# Reading the binding site of an IS200/IS605 transposase

A leucine on one of the target's strands sits in the middle of this binding site, with a binder strand running alongside it and a binder helix lying over it. The target is an IS200/IS605 family transposase from Bacteroidota, possibly a single domain of it, and the binder is a 93-residue minibinder. Every structure and outcome described here is computed, and none is measured.

Target sequence: MSQTFHKIWLHFIWSTKNHTPLITKDLKTKLIWHIKEYGKENNIYVDTVNGTSNHIHLLSGVLPTQTASYVANLIKGESSNWINNNDFIKPKFAWQGGYGVLSVSPSQVQKVRDYIKNQEEHHRKMTYQEEVEKFMVAYGIQINK

Starting binder: GPSIYLEIKGPSGYRVVYRFEVKSEEEEKELRKELLKILADLMELDFDDNPTEEDKAEFEKIVKKLQKVAKKHDAKRVEVKSDDPDELAKKLQ

The predicted pose of the binder on its target:
Amino acid sequence: MSQTFHKIWLHFIWSTKNHTPLITKDLKTKLIWHIKEYGKENNIYVDTVNGTSNHIHLLSGVLPTQTASYVANLIKGESSNWINNNDFIKPKFAWQGGYGVLSVSPSQVQKVRDYIKNQEEHHRKMTYQEEVEKFMVAYGIQINK
Amino acid sequence: GPSIYLEIKGPSGYRVVYRFEVKSEEEEKELRKELLKILADLMELDFDDNPTEEDKAEFEKIVKKLQKVAKKHDAKRVEVKSDDPDELAKKLQ
Repeated sequence: MSQTFHKIWLHFIWSTKNHTPLITKDLKTKLIWHIKEYGKENNIYVDTVNGTSNHIHLLSGVLPTQTASYVANLIKGESSNWINNNDFIKPKFAWQGGYGVLSVSPSQVQKVRDYIKNQEEHHRKMTYQEEVEKFMVAYGIQINK
Repeated sequence: GPSIYLEIKGPSGYRVVYRFEVKSEEEEKELRKELLKILADLMELDFDDNPTEEDKAEFEKIVKKLQKVAKKHDAKRVEVKSDDPDELAKKLQ
């Protein structure tokens, strides 16, 4: 009956509290796996998650009954508790209180997925605007030339 | 035509959702560029539950930038919330 699952694609972005570089390489590997498994357990499709030492990009295909705030709050809240309960890092882990979300049209999903997979840890001077420009260049989107 | 949604969650329970209508792939690409810049500004902020006046002022700059982009693209504001009793009604009922 349903010919196509009507997924709403969402690109979530949020940072650690104070932009503190809490996400070590070892933590990142465990965190990515955990977020995907926790999403699966809660009927939230996490397509791609990656990030740097101080922020996360998450691409999710959500159901029409799921809001962006529901998904963000659930994943952020559970993952911070999980990190702290498992003592993966010495300082207490916290996310910033806010987030950003951008819906992704089906034609752009692959570009966003590739952008997220290619996240690298950056030195303290690389801003989010610089990451956006890198994304645009990597996928042939012209920037200020 | 297709819609692009932007949601920003800020301090003090502030939340805004915009819906943008796009008519072409080129319009969508340009709009995404503008919205990603706004999200980049958001990620440069760091709020806690007790934002200072400087934090609030910087967040207001981001909101003004978003409003300009929304006006440029004739976007609809779908939802606005805040715990600030002087500005906005609490969340939708």

In the starting model, the binder's first strand pairs with the target's through backbone hydrogen bonds, joining binder Y5, E7 and K9 to target S103, V101 and Y99 respectively. The binder's first helix covers target G100 and L102, and the loop after it reaches target N18 and Q96. Each variant makes one change to the parent, the best design so far. Changed positions always belong to the binder.

## 1. I to R at position 8

I8, in the binder's first strand, only grazes target Y99. With arginine there, predicted binding is much weaker, and the parent stays.

The variant has no reliably placed complex, so its contacts cannot be read. Since the isoleucine does so little against the target, it may serve the binder's own hydrophobic core, where a long, charged side chain would be costly.

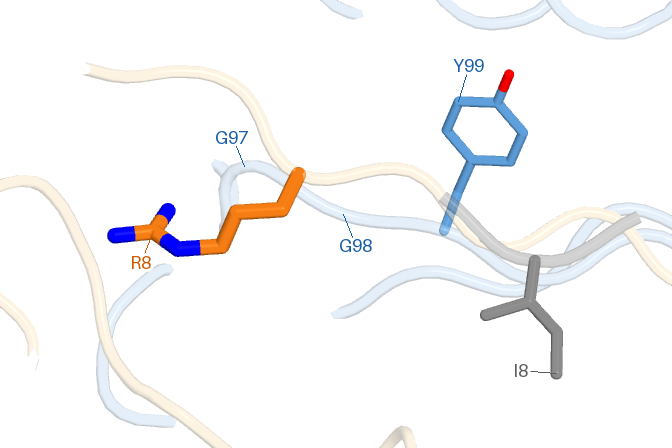
I to R at position 8, with the variant laid onto the parent's pose near target G97, G98 and Y99; in all close-ups the old side chain is gray, the new one orange and the target's residues blue. These views use one predicted model apiece and draw its polar contacts as dashes; only those that persist from model to model count as bonds in the text.

## 2. D to Y at position 46

D46, in the loop after the first helix, rests against target N18 and hydrogen-bonds to its backbone. Computed binding goes down with tyrosine, and the change is dropped.

Y46 finds no consistent partner, and the binder adopts a different pose. A short, polar side chain probably fits beside this target loop in a way that a large ring cannot.

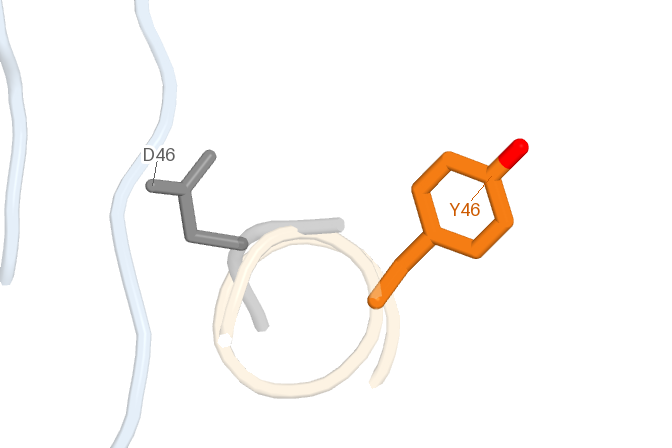
D to Y at position 46, with the old binder laid onto the new pose and no target residue near enough to draw.

## 3. R to Y at position 32

R32, in the first helix, hydrogen-bonds to the backbone of target S103. Tyrosine makes predicted binding much stronger, and this variant becomes the parent.

Y32 keeps that bond, adds one to target Q108, and nestles against target L102, Q108, Y139 and I141. Elsewhere, binder R15 now meets target S69. Tyrosine likely suits this spot because its ring covers hydrophobic surface while its hydroxyl satisfies polar groups at the rim.

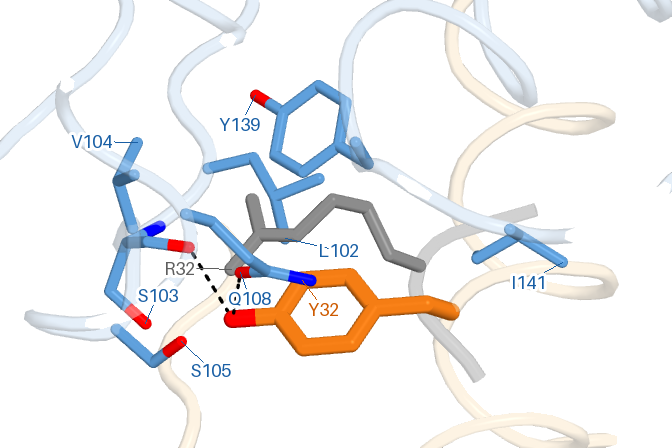
R to Y at position 32, with target L102, S103, V104, S105, Q108, Y139 and I141.

## 4. L to F at position 42

L42, late in the first helix, lies just within reach of target Y99 and G100. Computed binding goes up with phenylalanine, so F42 joins Y32 in the parent.

F42 makes firm contact with both target residues. Glycine has no side chain and leaves the face of its strand open, and the larger, flat ring plausibly fills space that leucine leaves empty.

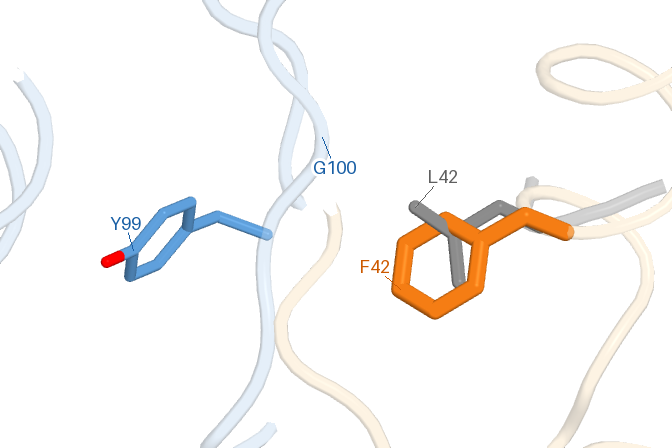
L to F at position 42, with target Y99 and G100.

## 5. R to L at position 15

R15, in the binder's second strand, leans on target S69. Putting leucine here sends computed binding sharply down, and the arginine is kept.

L15 no longer reaches S69 and only brushes target Y99. Binder E7, L36 and M43 also lose their side-chain packing with target V101, Y139 and H55 respectively. Arginine's length and polarity may suit this edge of the site, though one lost local contact hardly explains so large a drop.

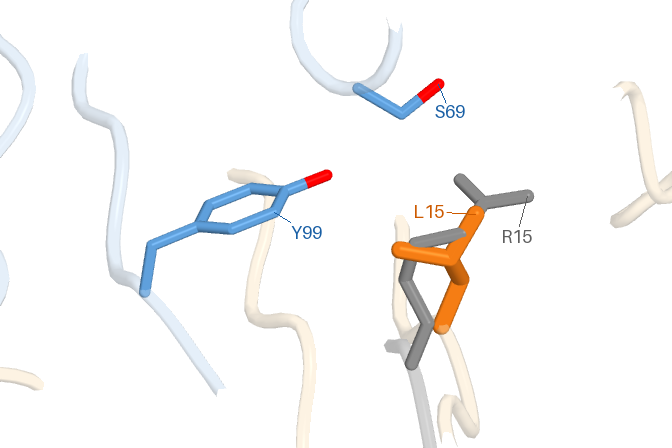
R to L at position 15, with target S69 and Y99.

## 6. I to S at position 8

In the current parent, I8 lightly touches target Y99 and G100. Predicted binding is far weaker with serine, so isoleucine remains.

S8 skims target G97 and G98 instead. Binder Y32 loses its bond to target S103, L36 leaves target Y139, and F42 leaves target G100. Both a large charged residue and a small polar one fare badly here, which suggests that hydrophobic bulk at position 8 holds the binder's strand and helix in place.

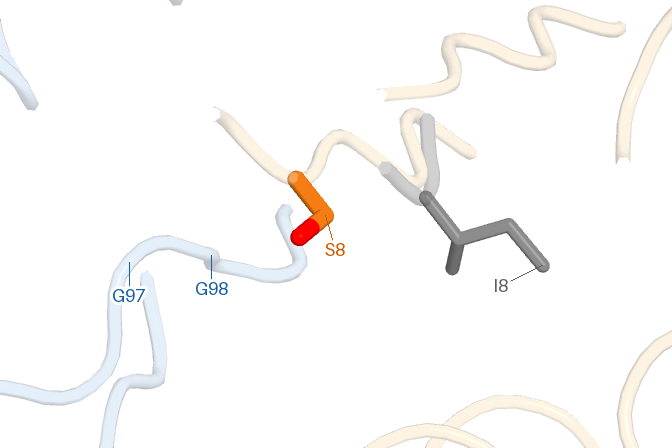
I to S at position 8, with the old binder laid onto the new pose, near target G97 and G98.

## 7. D to W at position 46

D46 now sits against target N18 and H19. With tryptophan in its place, computed binding goes down steeply, and the parent is unchanged.

W46 lies against target Q96 and G98, and the pose shifts. Binder E28 gains a hydrogen bond to target S105, but Y32 loses target S103 and Y139, and L36 loses target M136. As with tyrosine, a bulky ring at this position seems to displace the binder.

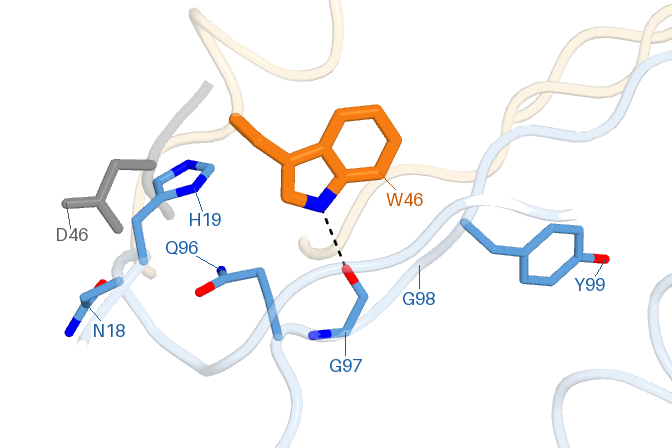
D to W at position 46, with target N18, H19, Q96, G97, G98 and Y99.

## 8. K to M at position 9

K9, in the first strand, contacts target G98 and Y99 and pairs with the backbone of Y99. Methionine leaves predicted binding about the same, and the parent keeps its lysine.

M9 makes the same contacts. The backbone pairing and a long, flexible side chain appear to be enough, with little owed to the positive charge.

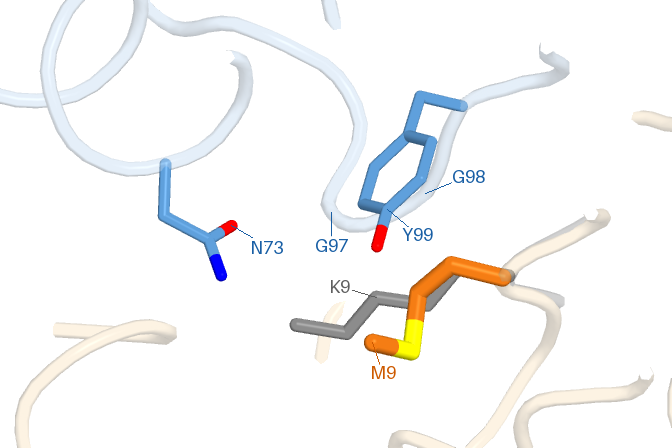
K to M at position 9, with target N73, G97, G98 and Y99.

## 9. L to D at position 6

L6, in the first strand, presses against target L102. Predicted binding is weaker with aspartate, which is not carried forward.

D6 still touches L102, so the difference probably lies in chemistry. Burying a carboxylate against a leucine strips away its water and offers no hydrogen bond in return.

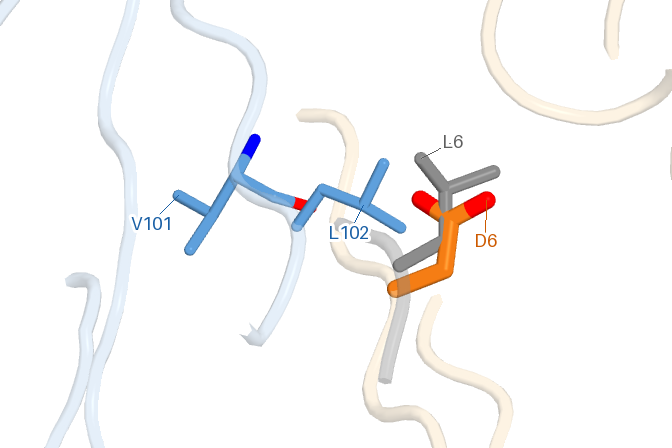
L to D at position 6, with target V101 and L102.

## 10. M to H at position 43

M43, near the end of the first helix, fits against target I13, W14 and H55, while its backbone hydrogen-bonds to target H19. Histidine gives much weaker predicted binding, and methionine stays.

H43 retains H55 and the backbone bond but loses I13 and W14. Binder L45 loses its own backbone bond to H19, while Y5 picks up target L10. A stiff, polar ring likely cannot follow this largely hydrophobic pocket as methionine does.

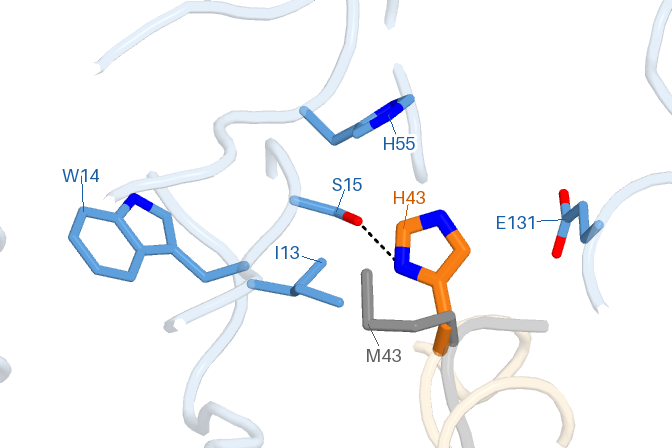
M to H at position 43, with target I13, W14, S15, H55 and E131.

## 11. L to I at position 39

L39, in the first helix, covers target I13 and G100. Computed binding goes down a long way with its isomer isoleucine, so the parent stands.

I39 keeps both contacts and adds target L102, and binder E28, L36 and A40 gain partners too. However, Y32 loses its bond to target S103, L36 leaves target Y139, and F42 leaves target G100. Isoleucine branches next to the backbone, which may alter how the helix seats. New contacts alone are a poor guide to the outcome.

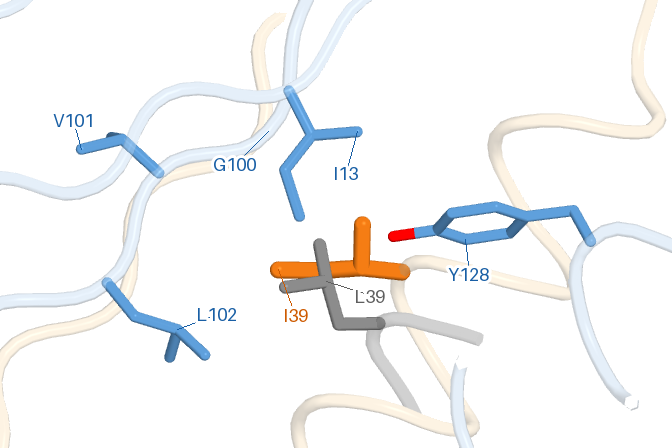
L to I at position 39, with target I13, G100, V101, L102 and Y128.

## 12. L to A at position 6

This variant returns to L6, the strand residue lying against target L102. Computed binding goes down with alanine, and leucine is retained.

A6 scarcely reaches target V101 and L102, and the pose shifts. Binder E28 and A40 gain contacts, while Y32 loses target S103 and Y139 and L36 loses target M136. Taken with the aspartate result, this suggests that position 6 needs both size and hydrophobicity.

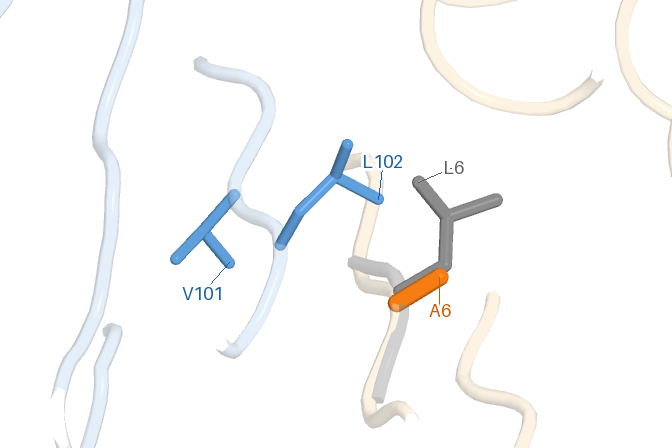
L to A at position 6, with target V101 and L102.

## 13. M to F at position 43

The parent's M43 occupies the pocket formed by target I13, W14 and H55. With phenylalanine, predicted binding is weaker, and the change is set aside.

F43 keeps I13 and the backbone bond to target H19 but misses W14 and H55. The penalty is smaller than with histidine, consistent with a pocket that prefers hydrophobic side chains yet fits a rigid ring poorly.

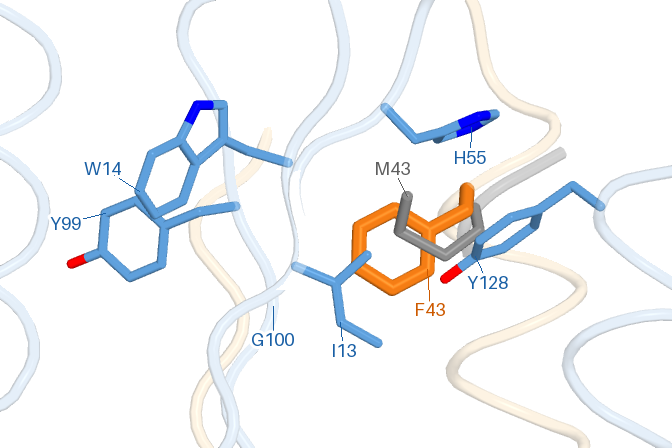
M to F at position 43, with target I13, W14, H55, Y99, G100 and Y128.

## 14. D to F at position 49

D49, in the loop after the first helix, makes only glancing contact with target K17. Phenylalanine brings a large fall in computed binding, so aspartate stays.

F49 merely grazes target G97. Binder A40 gains target Y128, but L36, F42 and M43 lose target Y139, G100 and H55 respectively. The local contacts do not explain the size of the fall. Aspartate may shape the loop or offer a favorable charge near K17.

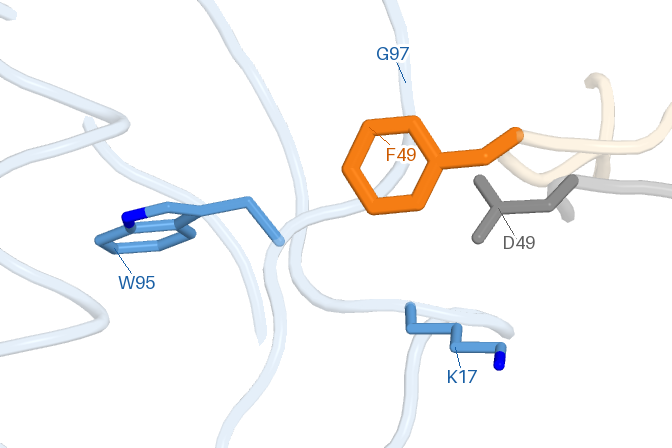
D to F at position 49, with target K17, W95 and G97.

## 15. M to A at position 43

Here the change shortens M43, the side chain touching target I13, W14 and H55. Predicted binding is far weaker, and the parent is kept.

A43 makes only backbone hydrogen bonds, to target S15 and H19. Binder Y5, E28 and Y32 find new contacts, but Y32 loses target S103 and Y139, and L36 loses target M136. All three replacements give up part or all of the pocket, suggesting that methionine's length, flexibility and hydrophobicity work together.

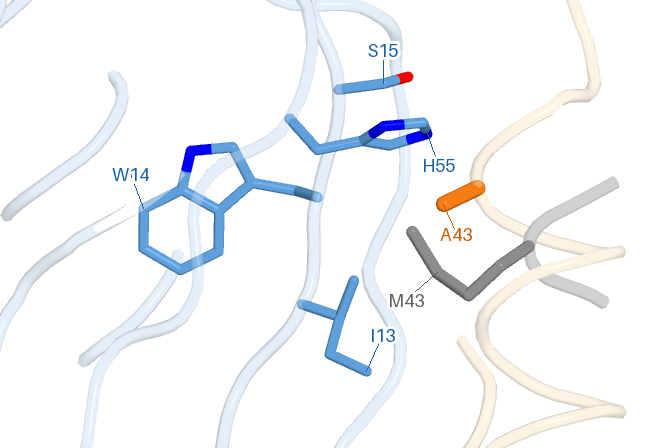
M to A at position 43, with target I13, W14, S15 and H55.

## 16. L to E at position 36

L36, midway along the first helix, lies among target L102, F135, M136 and Y139. Computed binding goes down with glutamate, and leucine remains.

E36 keeps all of these except Y139. Binder L39 and A40 gain target Y128, while K37, F42 and M43 lose target M136, G100 and H55 respectively. Glutamate's carbon chain can imitate some of leucine's packing, but its charge is probably unwelcome in so hydrophobic a patch.

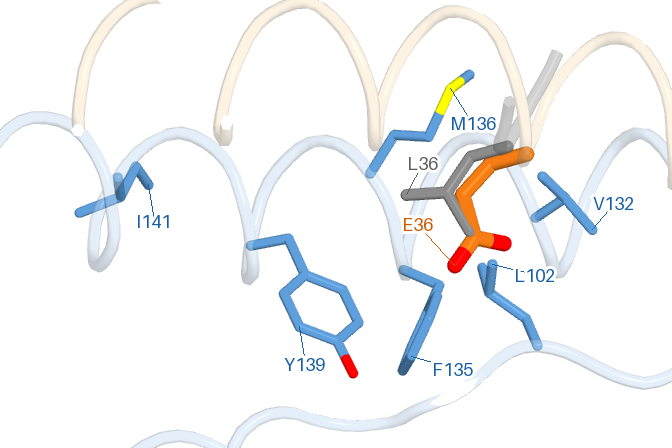
L to E at position 36, with target L102, V132, F135, M136, Y139 and I141.

## What this target wants from a binder

The best design is variant 4, which carries R to Y at position 32 and L to F at position 42. Its predicted binding is much stronger than that of the starting binder, and its interface is modelled with confidence.

Final binder: GPSIYLEIKGPSGYRVVYRFEVKSEEEEKELYKELLKILADFMELDFDDNPTEEDKAEFEKIVKKLQKVAKKHDAKRVEVKSDDPDELAKKLQ

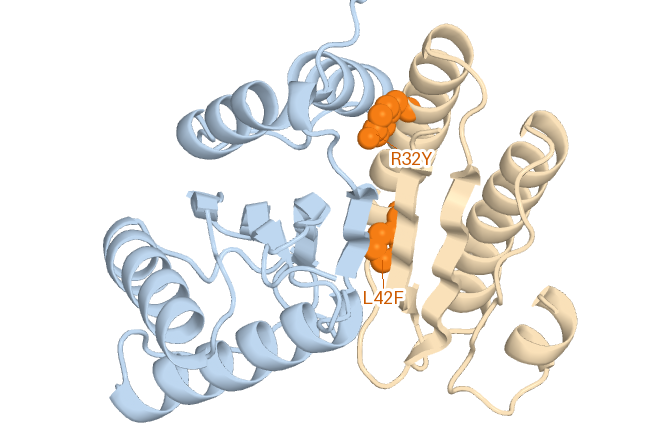
The whole final complex, with the target pale blue, the binder pale orange and the side chains that differ from the start as orange spheres.

The predictions favor a binder strand paired through positions 5, 7 and 9 with target S103, V101 and Y99, beside a helix that covers the hydrophobic surface. On the strand, they favor leucine at 6 against target L102 and a bulky hydrophobic residue at 8, while position 9 accepts lysine or methionine.

Along the helix, they favor tyrosine at 32, hydrogen-bonding to the target backbone and touching target L102, Y139 and I141. Leucine suits position 36 by target F135 and M136, and position 39 by target I13 and G100. Phenylalanine suits 42 over target Y99 and G100, and flexible methionine suits 43 against target I13, W14 and H55. At the edges, the models prefer arginine at 15 and aspartate at 46 and 49.

The predictions argue against charge at 6, 8 or 36, small side chains at 6, 8 or 43, isoleucine at 39, leucine at 15, and rings at 43, 46 or 49. Aromatic residues help computed binding where the helix appears to have room for them, and harm it where they disturb a fit that is already close.